# Fitting an antibody to a LytTR-type domain

How can one binder accommodate both charged side chains and exposed hydrophobic ones? That is the problem posed by this site on an HTH LytTR-type domain-containing protein from Spirosomataceae, where strands bearing arginine and lysine lie near a loop carrying leucine and phenylalanine.

Target: MHKLRKNEPNEIIYLKADSNYTIFEFTNGEKDISGFTLKHHQEKPELKGFLRVNRAYLLNPKYIDRIIKQDSTFDIRLSDGTKTKVSRRRLQTIIPRAEKYSLFG

Starting antibody Fv: VH: QVQLVQSGAEVKKPGSSVKVSCKSSGGSDNVQDSSWVRQAPGQGLDWMGGISFIFGGTAYAQKFQGRVTISADIFSNTAYMELNSLTSEDTAVYFCARLERDGDNYFMDVWGQGTTVTVSS VL: QSALTQPPAVSGTPGQRVTISCSGSDSLLGVSDVNWYQQFPGTAPKLLIYSNNKRPSVVPDRFSGSKSGTSASLAISGLQSEDEAEYYCAALDPSLKIFVFGGGTQLTVL

Co-folded model of the target and the binder:
């Protein structure tokens, strides 16, 4: 099991819950695996500002490219092309925490 | 296919204000960062400002600072541009455009049809 | 005067290759990609080239772009009468978070 790489938050696109462990996806295409839960990582100071958008994903807002409106939900598209769903209600709670990472924020 | 549909043409008197709407519709509704660009008759493109739909931040060209307000409603897929204290020099076609991203680059991939604003006494 | 400089006009004959230049400062084109827009009279601009040399799928491959240093170029090969339009280069100024358009180049097909 792998631990969070120290001092690399700016290179993390997202963390994903996978069974009993957490996968880190990096801008260079590398992955790391942690035996700790997504909630455990979410509470770390170095990941402060990352956005929990659903049960499976903790996102670096720096790498949000687009939000896509679907019929009843929203998809968040990341810089690597990955998409994940977020509810309308949760999106509204996330928006104020992430505005500084937009082009105009 | 995403389309940006703008509100209709307006005739205004000097000193008044205009508010132009820009609604995203069709295909996959993409309510993203947007820009407002105007074009006076016979002139080039003049960037006015932009907004992040999702995060609410704005930026304005210095020429329009203090007179323009850009706002958005993510849930109605509509952006708005309001220009105050109009003069005849504000007579132009006003475009909205969606900002798309490629790495660190941003560009206007979808444009509205334009809204003609005429300011005359 | 725009911070991006384009020639005001360029002409060519059908079948020829023409280029439209765009130059800017180190603080603009030295650090930012260039995008190109095409505009026919009475219509909205349309994206032609983005990120210096990338072409949307709907744009014919006879349109191409390049950037070297603080100069960018739009090239149109196999010139056609329907290419007669105004062409704008544009770039993001990342420090001011504003977009800058060139003054535009009118292409005439003779």
């Amino acid at each position: 099991m792998h631990k969070l790489r120290k001092n690399e938050p700016n290179e993390i696109i997202y963390l994903k819950a996978d069974s009993n462990y957490t996968i880190f996806e990096f801008t260079n295409g590398e992955k790391d695996i942690s035996g700790f839960t997504l909630k455990h990582h979410q509470e770390k100071p170095e990941l402060k500002g990352f956005l929990r958008v659903n049960r499976a994903y903790l996102l670096n807002p720096k790498y949000i490219d687009r939000i896509i409106k679907q019929d009843s939900t929203f998809d968040i598209r990341l810089s690597d092309g990955t998409k994940t769903k977020v509810s309308r209600r949760r999106l509204q709670t996330i928006i104020p925490r992430a505005e500084k990472y937009s082009l105009f924020g | 296919q995403v389309q940006l549909v703008q509100s209709g043409a307006e005739v205004k008197k000097p000193g008044s204000s205009v508010k132009v709407s820009c609604k995203s519709s069709g295909g996959s509704d993409n309510v993203q960062d947007s820009s407002w660009v105007r074009q006076a008759p016979g002139q080039g493109l003049d960037w006015m400002g932009g907004i992040s739909f999702i995060f609410g931040g704005t930026a304005y060209a210095q020429k329009f600072q203090g007179r323009v307000t850009i706002s958005a409603d993510i849930f109605s897929n509509t952006a708005y541009m309001e220009l105050n204290s109009l003069t005849s020099e504000d007579t132009a076609v006003y475009f909205c455009a969606r900002l798309e991203r490629d790495g660190d680059n941003y560009f206007m991939d979808v444009w509205g049809q334009g809204t003609t604003v005429t300011v005359s006494s | 005067q725009s911070a991006l400089t384009q020639p005001p006009a360029v002409s060519g004959t059908p079948g020829q290759r023409v280029t439209i230049s765009c130059s800017g400062s180190d603080s603009l084109l030295g650090v930012s990609d260039v995008n190109w827009y095409q505009q026919f009279p009475g219509t909205a601009p349309k994206l032609l080239i983005y990120s210096n040399n990338k072409r949307p799928s709907v744009v014919p491959d006879r349109f191409s772009g390049s950037k070297s240093g603080t100069s960018a170029s739009l090239a149109i090969s196999g010139l056609q009468s329907e290419d007669e339009a105004e062409y704008y280069c544009a770039a993001l100024d990342p420090s001011l978070k504003i977009f800058v358009f060139g003054g535009g180049t009118q292409l005439t097909v003779l």

All structures and binding effects here are predictions, not measurements. H: and L: mark the binder's heavy and light chains, target residues have no prefix, and numbering is sequential along each chain. Each candidate is built from and compared with the reference, the best design so far.

## H:N30G and H:D33H

What happens when two lightly engaged CDR-H1 residues change? H:N30 grazes R66, I67 and I68, and H:D33 grazes L103.

Predicted binding is stronger, and both edits enter the reference. The binder shifts, H:H33 rests against L103, and H:D29 gains a salt bridge to R77. Histidine plausibly suits a leucine neighbor better than aspartate does, though either edit could be responsible.

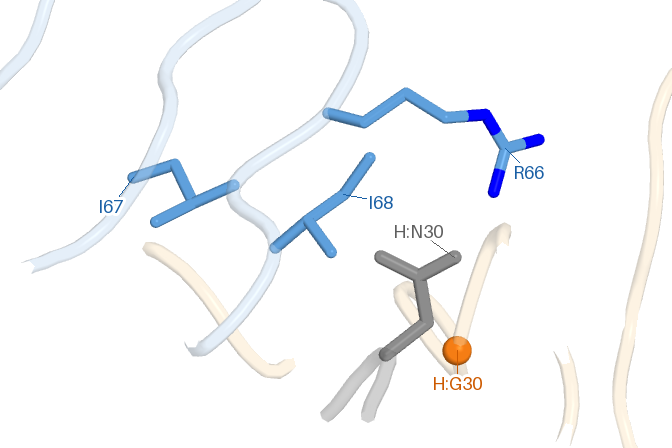
H:N30G beside R66, I67 and I68, with the old side chain gray, the new residue orange and the target blue. These views use one predicted model apiece and draw its polar contacts as dashes; the text counts only contacts that most of the models share.

## H:T58M and H:Y106T

H:T58 skims S102 and L103, while H:Y106 lies against F104. How do methionine and threonine fare in their places?

Predicted affinity decreases sharply, and no reliable bound arrangement emerges. Losing the aromatic contact may matter, but the methionine could also contribute.

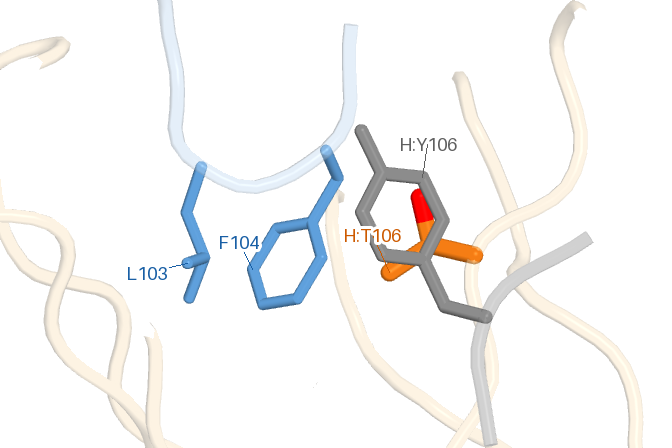
H:Y106T with L103 and F104.

## H:F55Y, H:G57S, H:E100R and L:I98V

What follows from editing three loops together? H:F55 contacts P61, A98 and Y101, and H:E100 pairs with R66. H:G57 brushes Y101 and L103, and L:I98 brushes F104.

The calculation strongly disfavors this candidate and cannot place it with confidence. One suspect is the charge reversal, which would confront R66 with another arginine.

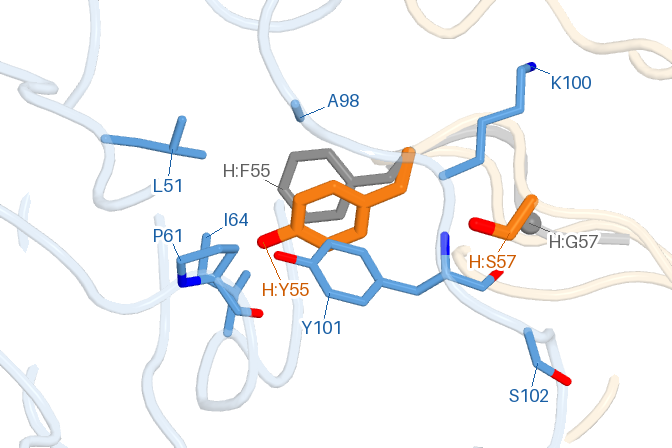
H:F55Y and H:G57S laid onto the reference pose, near P61, A98, Y101 and S102.

## H:A59W

The small H:A59 sits against L103 and F104. What does tryptophan do here?

Predicted binding is weaker. Tryptophan touches the same pair, but H:W47 loses F104 and H:L99 loses both. The large ring probably crowds out its neighbors.

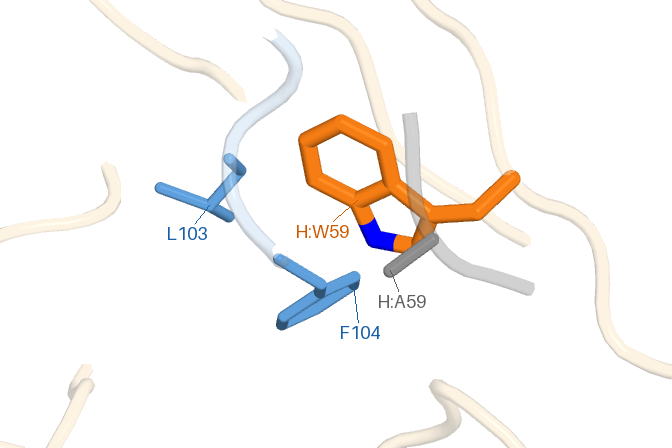
H:A59W beside L103 and F104.

## H:Q32D

H:Q32 leans on R66 and hydrogen-bonds to the I67 backbone. What if it becomes shorter and acidic?

Predicted affinity increases, making this the reference. H:D32 keeps both contacts and adds I68. As the pose shifts, the H:G30 backbone hydrogen-bonds to R66, and H:H33 trades L103 for F104 and a hydrogen bond to S102. A negative charge likely suits the neighborhood of R66.

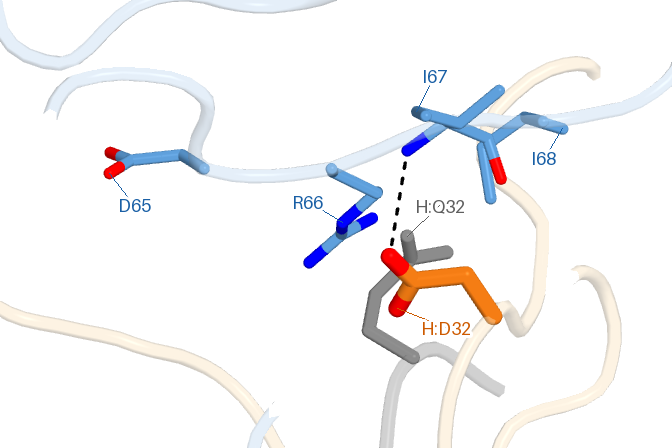
H:Q32D with D65, R66, I67 and I68.

## H:G30Y

H:G30 meets R66 through a backbone hydrogen bond. What comes of giving it an aromatic side chain?

This candidate is expected to be a much weaker binder. Tyrosine contacts I67 and I68 and makes a backbone hydrogen bond with I67, but H:H33 loses its bond to S102 and H:I54 leaves F74. Accommodating the ring appears to disturb the wider interface.

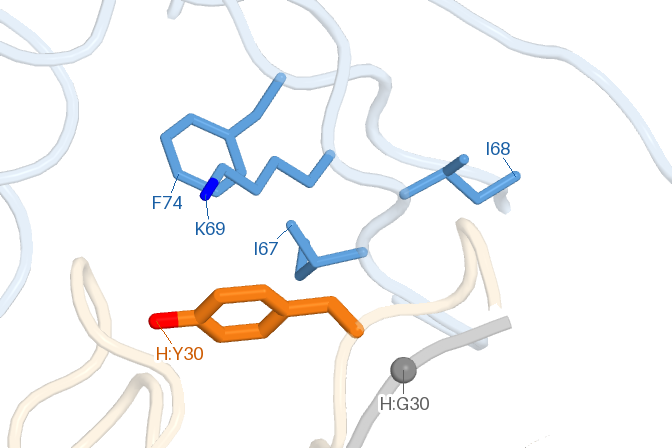
H:G30Y near I67, I68, K69 and F74, with the old binder laid onto the new pose.

## H:F55H and H:T58W

H:F55 now covers I95, A98, E99 and S102, while H:T58 just reaches F104. How does CDR-H2 respond to histidine and tryptophan?

The pair is predicted to destabilize the complex greatly, leaving its geometry uncertain. Histidine may cover this mostly helical patch poorly, or tryptophan may not fit.

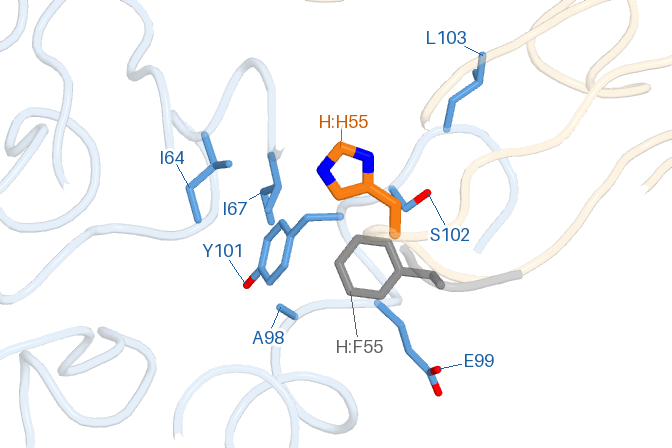
H:F55H laid onto the reference pose, near I67, A98, E99 and S102.

## H:D29G, H:G30Y, H:F55L and L:L92K

What if four contacting residues change at once? H:D29 forms a salt bridge with R66, H:G30 hydrogen-bonds to it, H:F55 covers the helical patch, and L:L92 rests on L103.

Predicted affinity decreases. H:G29 has no steady partner, H:Y30 meets I68 and K69, H:L55 contacts I67, A98 and S102, and L:K92 scarcely reaches L103. The lost salt bridge and looser packing may outweigh new hydrogen bonds from CDR-H2.

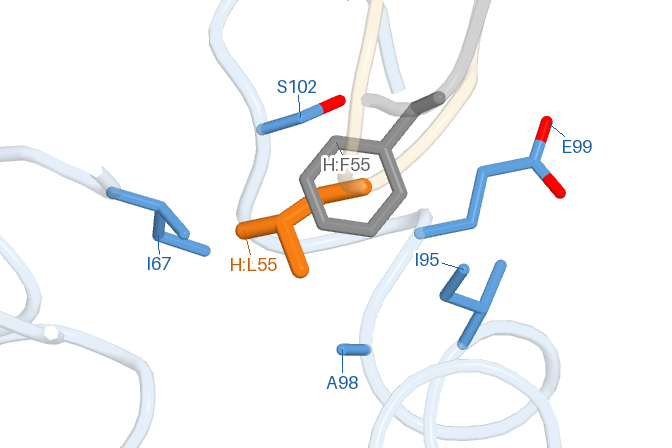
H:F55L among I67, I95, A98, E99 and S102.

## H:S28G and H:D32N

The H:S28 backbone hydrogen-bonds to Q70, while H:D32 touches R66 and I68 and bonds to the I67 backbone. What do glycine and a neutral amide change?

Predicted binding is far weaker. H:G28 has no steady contact, whereas H:N32 keeps R66 and the backbone bond. This fits a role for negative charge at H:32, since aspartate also outranks glutamine, but the glycine may share the blame.

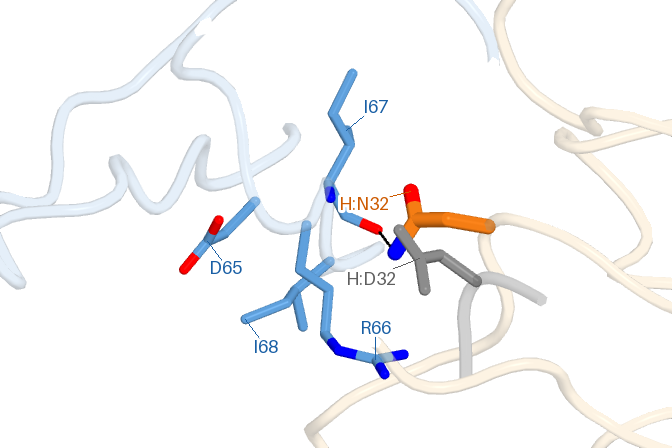
H:D32N with D65, R66, I67 and I68.

## H:G103A

H:G103 in CDR-H3 makes no lasting target contact. Does adding a methyl group matter?

Predicted affinity is about the same, and the reference stays. Alanine also finds no steady partner, which probably explains the tolerance.

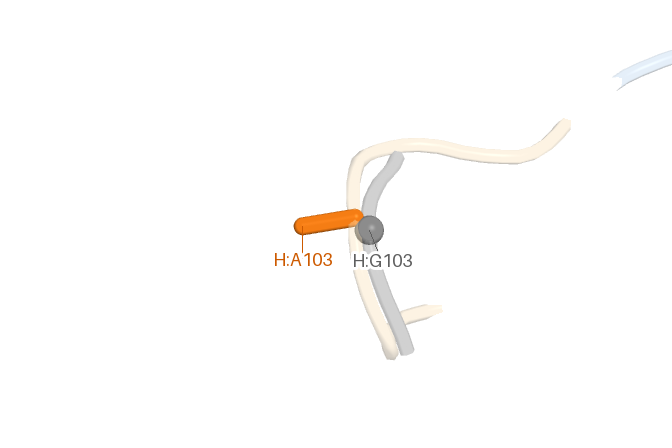
H:G103A, with no target residue close enough to draw.

## H:G30F, H:V31N, H:G57Y and H:E100Q

What do two rings and two amides bring? H:G30 bonds to R66, H:V31 grazes I68, H:G57 grazes F104, and H:E100 forms salt bridges with R66 and R77.

The combination is strongly disfavored by the calculation, and its placement is unreliable. Neutralizing the glutamate and enlarging the glycines are both plausible costs.

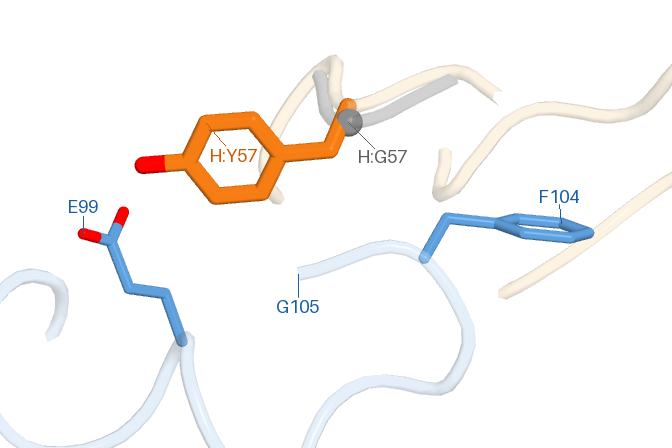
H:G57Y laid onto the reference pose, near E99, F104 and G105.

## H:D29P, H:F55N, H:T58I and H:R98L

H:D29 pairs with R66, H:F55 covers the helical patch, H:T58 brushes F104, and H:R98 presses against the like-charged R66. What results from replacing all four?

A much weaker binder is expected, with no trustworthy structure to inspect. Any relief of repulsion may be outweighed by losing the acid and the aromatic ring.

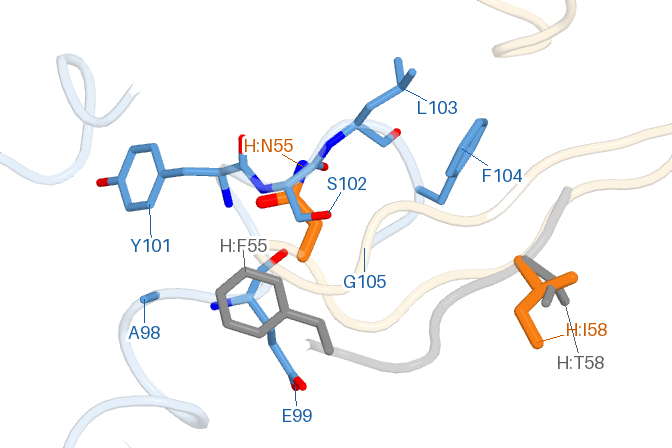
H:F55N and H:T58I laid onto the reference pose, near A98, E99, S102 and F104.

## H:S34M, H:I54T, H:R98D and H:R101K

What about edits across all three heavy-chain CDRs? H:S34 skims F104, and H:I54 contacts I67, F74, L91 and I95. H:R98 adjoins R66, while H:R101 touches D65 and hydrogen-bonds to the K62 and I64 backbones.

These edits are predicted to stabilize the complex, and all four join the reference. H:D98 forms a salt bridge with R66, and H:T54 hydrogen-bonds to the I67 backbone while still touching I67 and F74. H:M34 and H:K101 keep their predecessors' contacts. Reduced repulsion and the added hydrogen bond are likely contributors, though no edit is isolated.

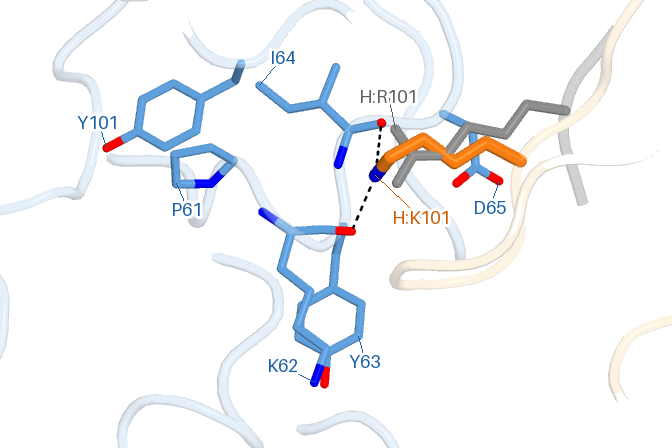
H:R101K beside K62, Y63, I64 and D65.

## H:D98Q

H:D98 pairs its charge with R66. What happens with neutral glutamine instead?

Predicted binding is essentially unchanged, so the reference keeps aspartate. Glutamine only brushes R66, and H:L99 loses its backbone bond to that arginine. The salt bridge seems dispensable, so any earlier benefit here may come from removing arginine.

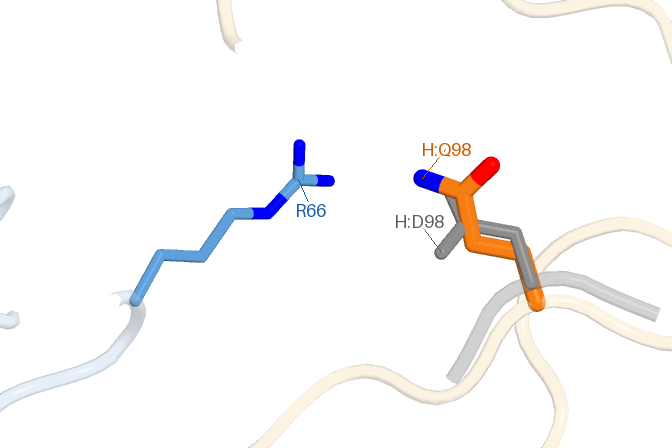
H:D98Q beside R66.

## H:D29E, H:S52K, H:F55N and H:L99I

How do two conservative edits fare alongside two larger changes? H:D29 touches R66 and forms salt bridges with R77 and K83. H:S52 skims S102 and F104, H:F55 covers I67, A98, E99 and S102, and H:L99 contacts F104 while its backbone bonds to R66.

Predicted affinity decreases steeply. H:E29 keeps the R77 bridge but loses K83, H:K52 meets S102, H:N55 holds only E99, and H:I99 contacts L103 and F104. H:D32, H:H33 and H:T54 all lose hydrogen bonds, suggesting disruption beyond the edited positions.

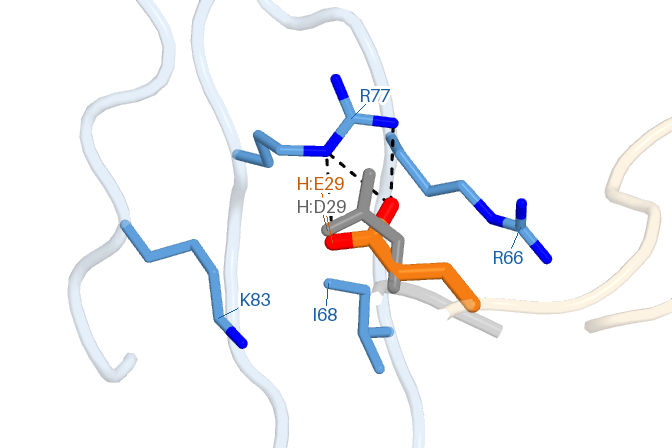
H:D29E with R66, I68, R77 and K83.

## H:G30A, H:V31Q, H:L99V and H:G103N

The H:G30 and H:L99 backbones bond to R66, and H:L99 also contacts F104. H:V31 grazes R66 and I68, and H:G103 grazes K62. What does resizing these residues do?

The calculation disfavors this candidate. H:A30 keeps its bond and adds I68, while H:Q31 and H:N103 remain peripheral. H:V99 loses both F104 and the R66 bond, perhaps the main cost.

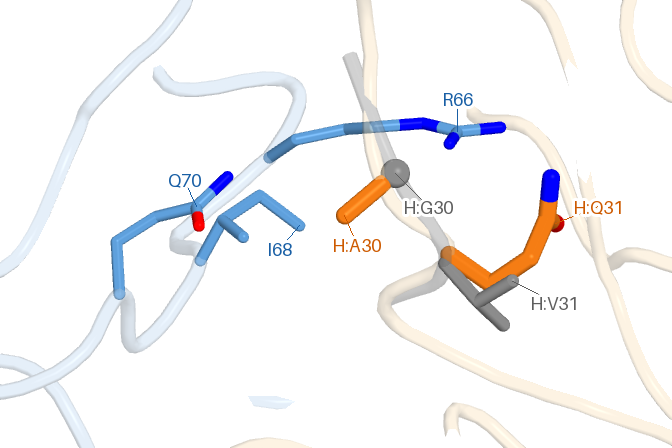
H:G30A and H:V31Q near R66, I68 and Q70.

## The resulting design

The best design carries H:N30G, H:Q32D, H:D33H, H:S34M, H:I54T, H:R98D and H:R101K. Its interface is confidently modelled, and its predicted binding is far stronger than the starting antibody's.

Final sequence: VH: QVQLVQSGAEVKKPGSSVKVSCKSSGGSDGVDHMSWVRQAPGQGLDWMGGISFTFGGTAYAQKFQGRVTISADIFSNTAYMELNSLTSEDTAVYFCADLEKDGDNYFMDVWGQGTTVTVSS VL: QSALTQPPAVSGTPGQRVTISCSGSDSLLGVSDVNWYQQFPGTAPKLLIYSNNKRPSVVPDRFSGSKSGTSASLAISGLQSEDEAEYYCAALDPSLKIFVFGGGTQLTVL

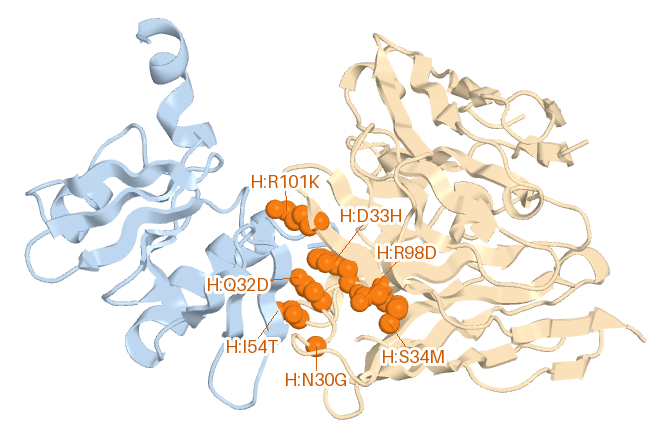
The final complex, with the target pale blue, the binder pale orange and side chains that differ from the start as orange spheres.

## What does this target want from a binder?

The predictions favor acids facing R66, R77 and K83. The evidence is clearest for H:D32, while H:D29 and H:E100 supply salt bridges. At H:98, aspartate and glutamine serve about equally. H:D32, H:T54 and H:K101 also offer hydrogen bonds to the target's backbone.

Around L103 and F104, the favored arrangement combines aromatic and aliphatic contacts from H:H33, H:W47, H:L99, H:Y106, L:L92 and L:F99 with a small H:A59. Phenylalanine at H:55 covers the patch around A98. Every candidate replacing it is disfavored, although each carries other edits.

The predictions argue against bulky rings at H:30 and H:59, where glycine and alanine are favored, and less directly against removing the acids at H:29, H:32 and H:100. A larger side chain's contacts need to be weighed against those its neighbors lose.